The target is a MarR-family transcriptional regulator from Shewanella, or possibly one domain of it. Its binding site lies mostly along one helical face, with loops alongside.

Target sequence: MTEHEGFTQLVLSIFRLNGLLVTEGDNLSQPVGLTSARWKILGAVEKSPQTVSQIARTMGQTRQSVQRIANELVKLEIVTFESNPEHKTAKLIVRTAKGAALFALLSESLIPWGHDAVEGISEEELLITLKVITKLIGRFEGR

Starting minibinder, 73 residues: EIDQIIAELKAAGIPDKMMEVAYALRDGRGTGQEVRRTFEEAVHEMSLEDFEKAESPIQRLRRVYKDRFPDFN

Co-folded model of the target and the binder:
């Protein structure tokens, strides 16, 4: 397999895996209004508030898409927009107590799901895969 | 502890769906997955104001079902 053919296969496999993971995320979340996209935003702000631009980069999506989903989450009172002391116009997306509680419930399902998903995959294989993906991400984000 | 949680949820005027979770746990009805799903829906349907008013008994109710169904939450 040539280097070009190997990279093409990797890209196609990543697209397919993304679609499968979206379906898995939707299945793990049965509450009304919690989809894989909404779940990703809550995960992105778990450790700290983030701007729409920061979340878009983390999710690999456009700012417009993230803004639309964030607006929906504000209507559901799962997140709020708060002032950003480091930026005059970019708001921070912050979880509410309700949003944190919903994310905690979903997170409890993720642990056994993750253990099952990696059955038969070694820690070494996961590390190498992550290293390659991280390197590619770095190359394309630099553009 | 469940009877106290029920009393506090009633005093806060919490919606019927959250009360159904509490009754199911009190009466030993439903599977772990059914109870968890109903709890998640109840939280999602609540306003932030109502959630914050009753956050303590809601979180204690969550702990009760986790203790009863440790492998299904």

On the target, that face runs from Ala97 past Leu102, Leu105 and Glu108 to His115, flanked by Gln30 to Gly33 and by the loop carrying Glu77. The starting binder met it mainly with helices 3 and 4. All structures and binding effects here were computed from predicted interfaces, and none was measured.

With the first trial's mutations, Phe39→Leu and Glu40→Asp, the binder was expected to bind about as tightly as the start. On helix 3, Leu39 lay against the target's Leu105 as the phenylalanine had, while the shorter acid at 40 kept the target's Pro31 and exchanged Leu105 for Val32. Neither mutation was kept.

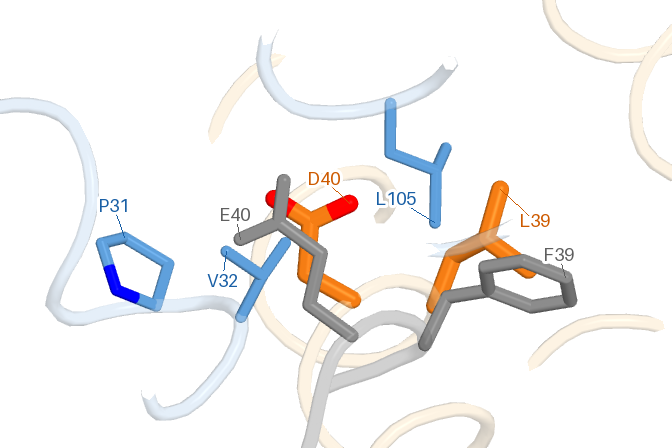
Phe39→Leu and Glu40→Asp, with old side chains in gray, new ones in orange and the target's Pro31, Val32 and Leu105 in blue. The close-ups each come from a single predicted structure, whose polar contacts are dashed; a bond that most other predictions lack is treated as absent in the text.

For Phe51→Leu, on helix 4, predicted binding went down. The ring had rested on the target's Ala97, Lys98 and Ala101, and the leucine variant could not be placed reliably. Two alanines offer a shallow surface, which a broad ring probably covers better than a branched side chain. Phe51 stayed.

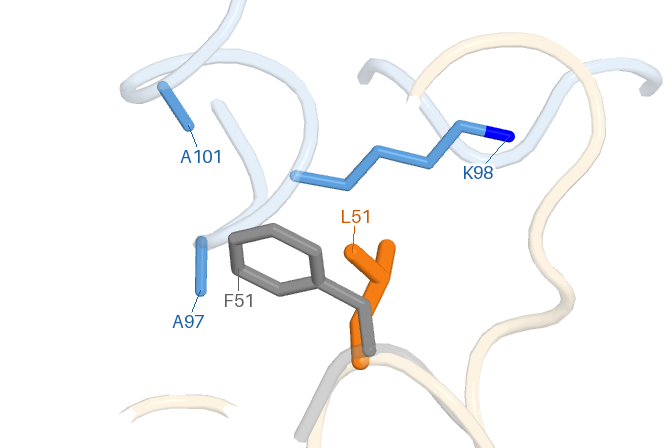
Phe51→Leu, laid onto the earlier design's pose, beside the target's Ala97, Lys98 and Ala101.

Once Asn73→His was in the sequence, predicted affinity was essentially unchanged. The binder's last residue went from grazing the target's Glu108 to lying against Pro112. A contact made by a presumably mobile chain end may be worth little, and the mutation was dropped.

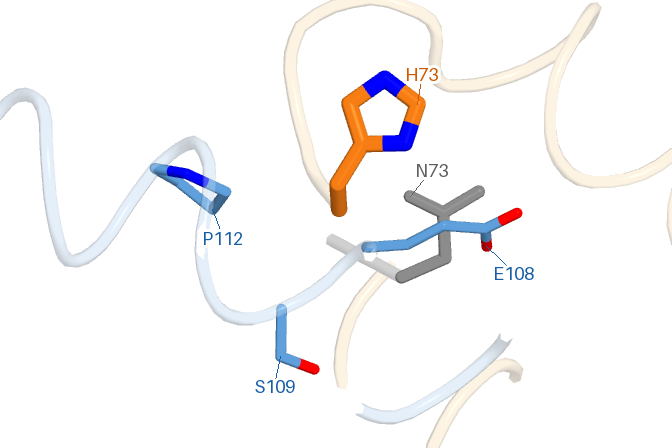
Asn73→His near the target's Glu108, Ser109 and Pro112.

When it came to Val43→Met, on helix 3, modelled binding stayed about where it was. Valine touched the target's Leu102, and methionine reached Ala101 too. Meanwhile the binder's Arg36 lost its hydrogen bond to the target's Ser109, perhaps offsetting the extra packing. The start remained the best design so far.

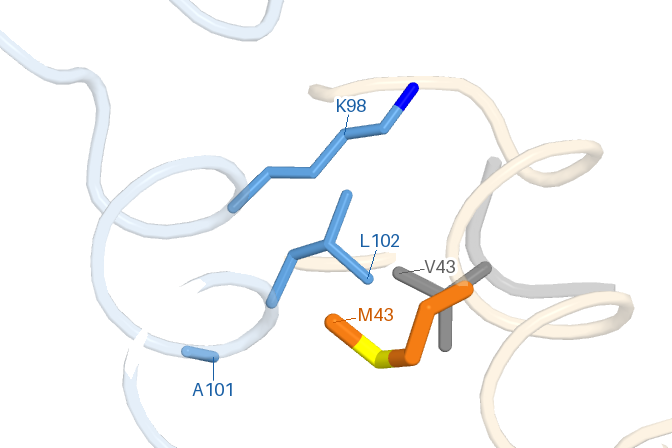
Val43→Met with the target's Lys98, Ala101 and Leu102.

Carrying Glu40→Ala, the binder was predicted to attach more firmly. Glutamate had lain against the target's Pro31 and Leu105, whereas alanine sat on Val32. Elsewhere, the binder's Val43 gained contact with Lys98 and its Arg62 with Ala104, although its Lys66 lost a salt bridge to Glu108. Removing a charge from nonpolar surroundings probably helped, something the earlier aspartate had not done. Ala40 was carried forward.

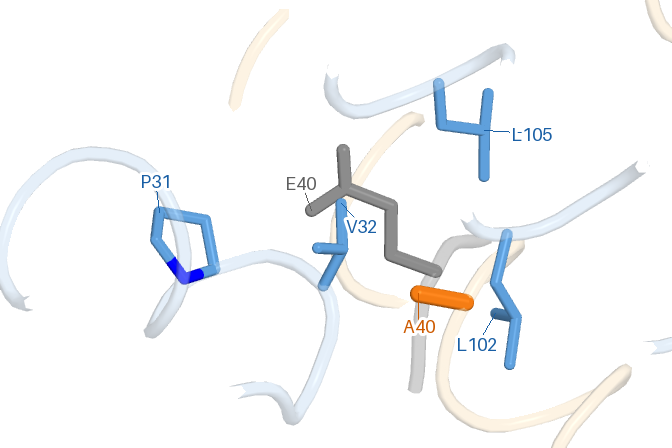
Glu40→Ala among the target's Pro31, Val32, Leu102 and Leu105.

With Gly32→Lys and Tyr65→Phe added, the binder was expected to bind more tightly, and both were kept. Position 32, on helix 3, had no steady target contact before or after. On helix 4, Tyr65 had skimmed the target's Leu105 and Glu108, and Phe65 skimmed only Glu108. The new packing came from the binder's Phe72, which settled on Ile111, Pro112 and His115. Replacing glycine may have steadied the helix, or losing the hydroxyl may have let the tail shift, but this trial could not separate the two.

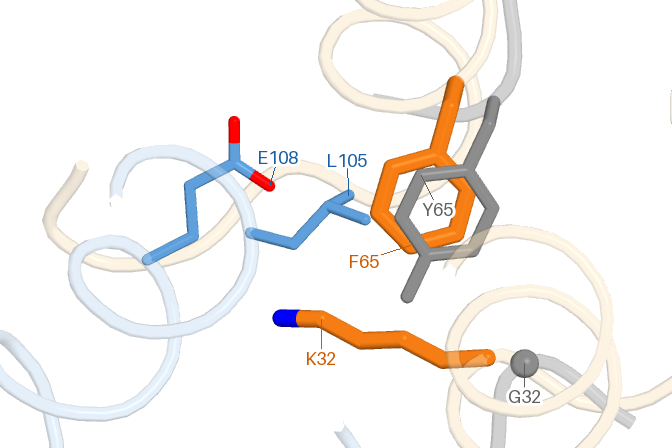
Gly32→Lys and Tyr65→Phe with the target's Leu105 and Glu108.

For Arg36→Leu, on helix 3, the predicted direction of binding was upward. Arginine had touched the target's Val32 and hydrogen-bonded to Ser109 and the backbone of Leu105. Leucine simply nestled against Val32 and Leu105, while the binder's Lys32 and Phe65 gained packing with Glu108, the lysine also bonding to its backbone. This greasy patch seemed to suit a hydrocarbon well enough to outweigh the lost hydrogen bonds. Leu36 joined the best design so far.

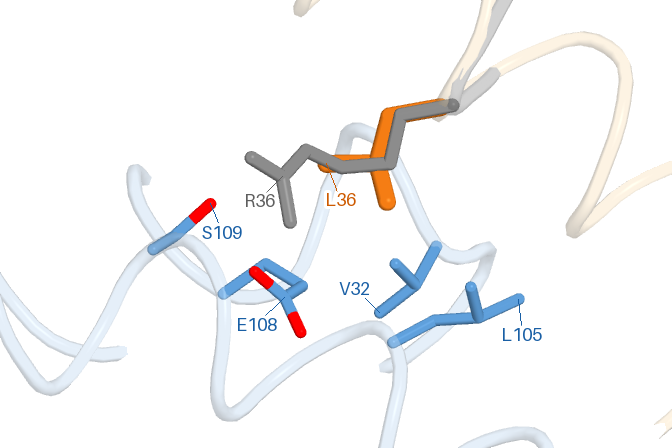
Arg36→Leu beside the target's Val32, Leu105, Glu108 and Ser109.

Once Phe51→Gly was in place, computed affinity was far lower, and no dependable pose emerged. Glycine left nothing to cover the target's Ala97, Lys98 and Ala101, and its flexibility may also have loosened helix 4. The phenylalanine was retained.

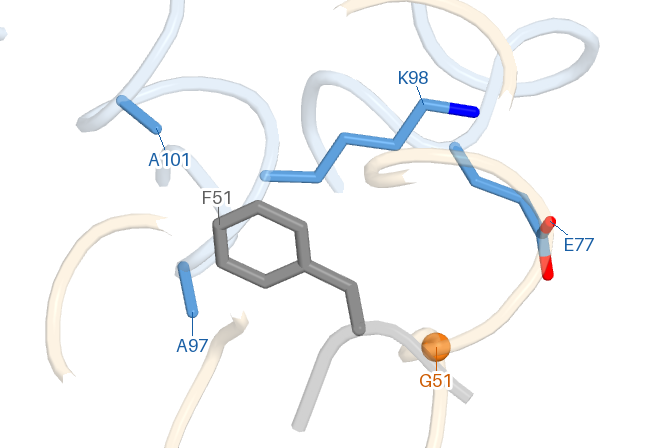
Phe51→Gly, laid onto the earlier design's pose, with the target's Glu77, Ala97, Lys98 and Ala101.

As for Leu36→Pro with Phe39→Tyr, modelled binding got much worse, and the pair was discarded. Both original residues had leaned on the target's Leu105, but the variant's placement was too uncertain to read contacts from. Proline could have distorted helix 3, and the tyrosine hydroxyl could have been costly to bury. Neither was tested alone.

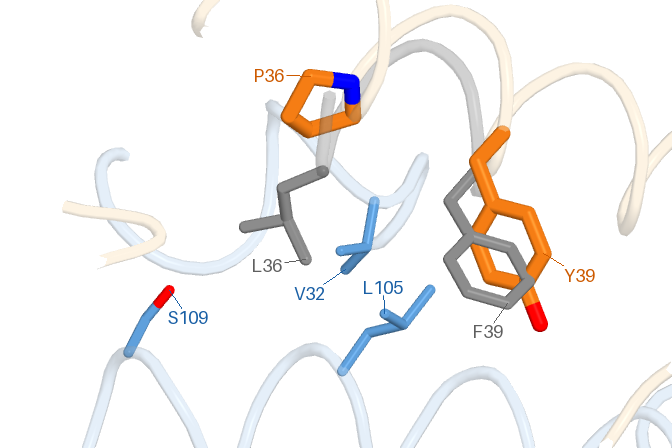
Leu36→Pro and Phe39→Tyr near the target's Val32, Leu105 and Ser109.

Carrying Leu48→Pro and Phe72→Gly, the binder was predicted to hold on far less firmly. Leu48, early in helix 4, had touched the target's Glu77 and Thr96 and made a backbone hydrogen bond to Glu77. Proline, which has no amide hydrogen to donate, kept only the packing with Glu77. In the tail, glycine gave up the ring's contacts with Ile111 and His115 and merely brushed Pro112. Either loss could have mattered, and neither mutation was kept.

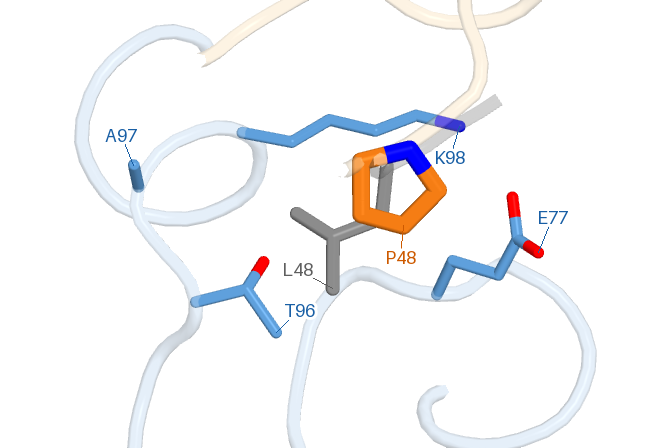
Leu48→Pro with the target's Glu77, Thr96, Ala97 and Lys98.

With Ala40→Leu and Glu52→Ser, the binder was expected to bind less tightly. Leucine reached beyond the target's Val32 to Leu105 and Leu106, but the binder's Arg37 lost its hydrogen bond to Gln30, and its His44 lost contact with Gly33. Position 52, on helix 4, gave up only a glancing touch on Ala97. Bulk at 40 may have displaced its neighbours, though a contribution from the serine could not be excluded. Both were set aside.

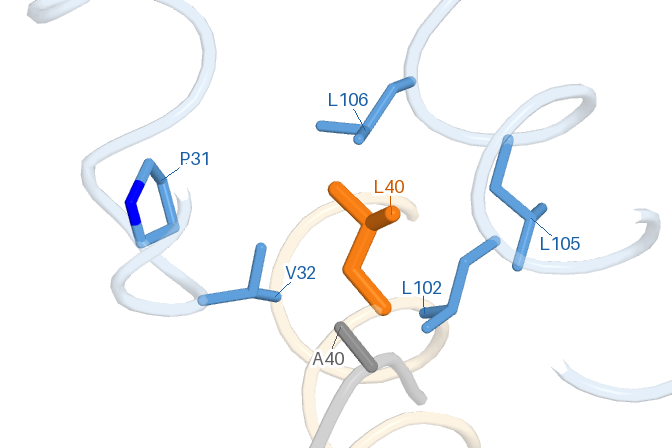
Ala40→Leu among the target's Pro31, Val32, Leu102, Leu105 and Leu106.

Once Asp71→Leu was in the binder's tail, predicted affinity was higher. Aspartate had touched the target's Ile111 while sitting close to the like charge of Glu108. Leucine packed against Glu108, Ile111 and Pro112, so it probably both relieved a repulsion and buried more nonpolar surface. It was carried forward.

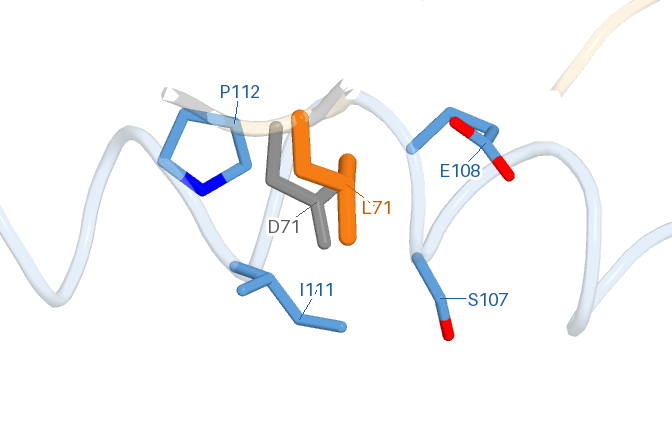
Asp71→Leu beside the target's Ser107, Glu108, Ile111 and Pro112.

When it came to Ala40→Arg, modelled binding weakened. Arginine left the target's Val32 to lie on Leu105 and hydrogen-bond to the backbone of Gln30. As in the leucine variant, the binder's Arg37 lost its bond to Gln30 and its His44 came off Gly33. The repeated losses suggested that a large residue here makes its contacts at its neighbours' expense. Alanine stayed.

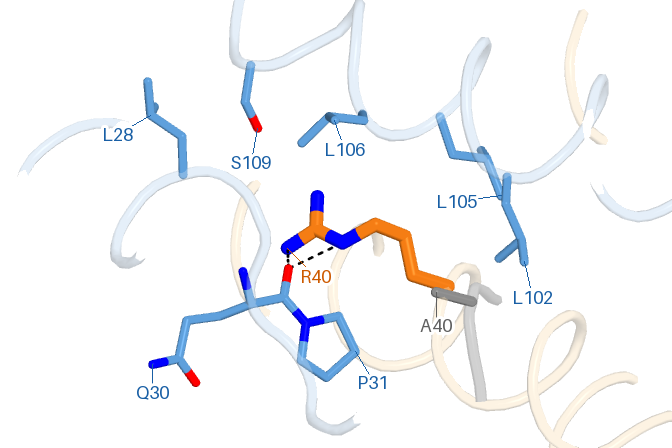
Ala40→Arg with target residues including Gln30, Pro31, Leu102 and Leu105.

Carrying Arg62→Met, on helix 4, the binder was predicted to attach more firmly, and this became the best design so far. Arginine had touched the target's Ala104 and Leu105, and methionine touched only Leu105, so the contacts alone did not explain the gain. An uncharged chain may simply be cheaper to bury beside that leucine.

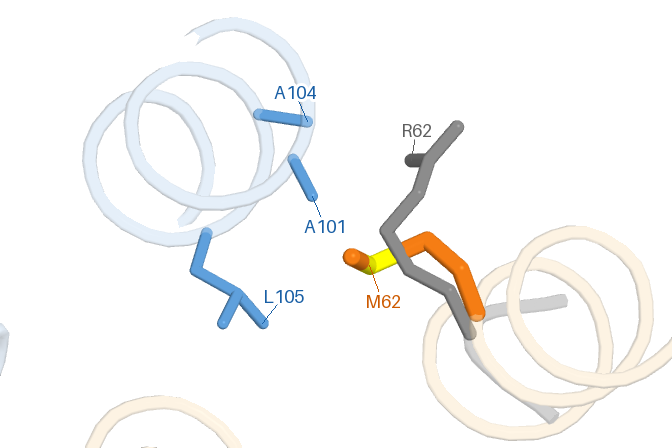
Arg62→Met near the target's Ala101, Ala104 and Leu105.

With Val43→Ile, the binder was expected to bind about as tightly as before. Isoleucine added the target's Lys98 and Ala101 to valine's contact with Leu102. As with methionine at this position, wider contact brought no clear predicted benefit, and valine was retained.

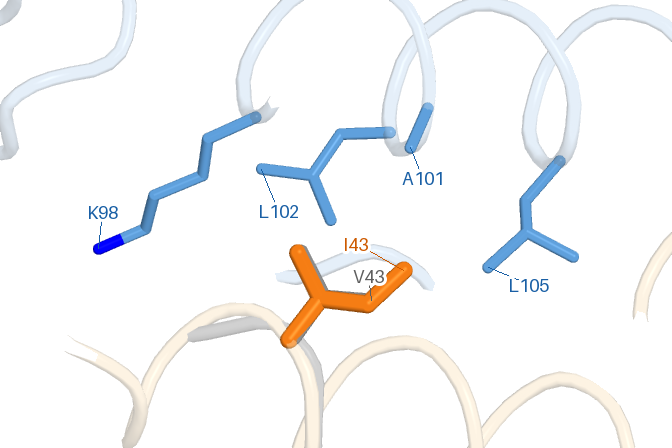
Val43→Ile with the target's Lys98, Ala101, Leu102 and Leu105.

For Glu52→Val, predicted binding showed no real movement. Both side chains only grazed the target's Ala97, suggesting that this position lay too near the rim for its chemistry to matter much. The mutation was not kept.

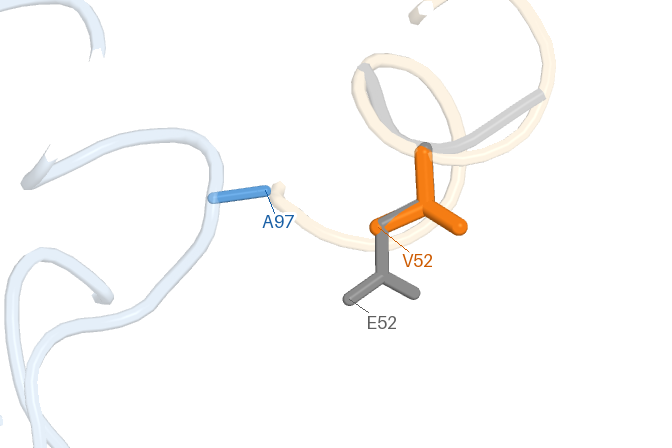
Glu52→Val beside the target's Ala97.

Once Phe51→Tyr was in the sequence, computed affinity was about the same. Tyrosine covered the target's Ala97, Lys98 and Ala101 just as phenylalanine did. Set beside leucine and glycine, this pointed to the aromatic ring as the useful feature, with the hydroxyl tolerated. Phe51 remained.

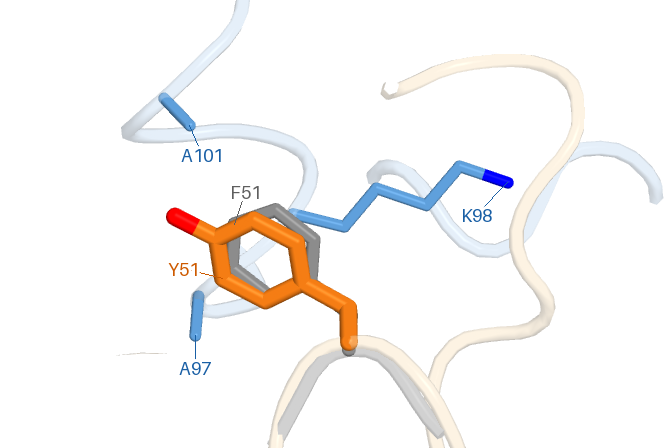
Phe51→Tyr with the target's Ala97, Lys98 and Ala101.

The best design overall combined Gly32→Lys, Arg36→Leu, Glu40→Ala, Arg62→Met, Tyr65→Phe and Asp71→Leu. It ranked far above the start in predicted binding, and its interface was modelled with confidence.

Final sequence: EIDQIIAELKAAGIPDKMMEVAYALRDGRGTKQEVLRTFAEAVHEMSLEDFEKAESPIQRLMRVFKDRFPLFN

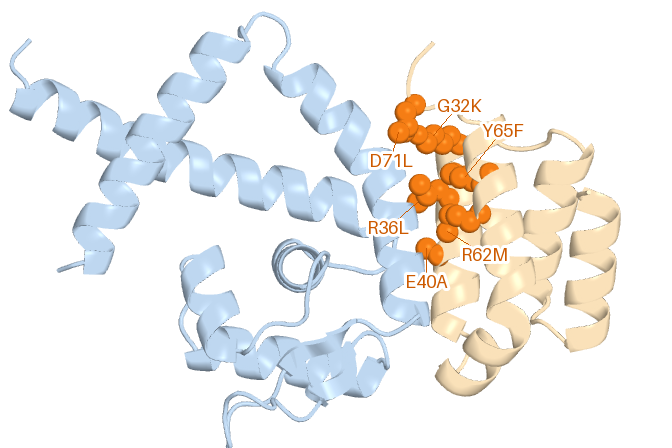
The whole final complex, with the target in pale blue, the binder in pale orange and side chains that differ from the start as orange spheres.

Against this target, the predictions favored uncharged, hydrophobic side chains around its Leu105, supplied by the binder's Leu36, Phe39 and Met62, with a small alanine at 40 against the target's Val32. Valine at 43 sufficed to cover the target's Leu102. At one end of the site they favored an aromatic ring at binder position 51, and at the other a nonpolar tail, with Leu71 and Phe72 covering the target's Ile111, Pro112 and His115.

Hydrogen bonds framed this packing in the final model. The binder's backbone met the target's Lys98 at positions 44 and 46 and Glu77 at position 48, while its Arg37 reached Gln30 and its Lys32 the backbone of Glu108. The predictions disfavored bulk or charge at binder position 40, an acid at 71 and loss of the ring at 51. Variants with proline in helix 3 or 4 also fared very poorly, although each carried a second mutation.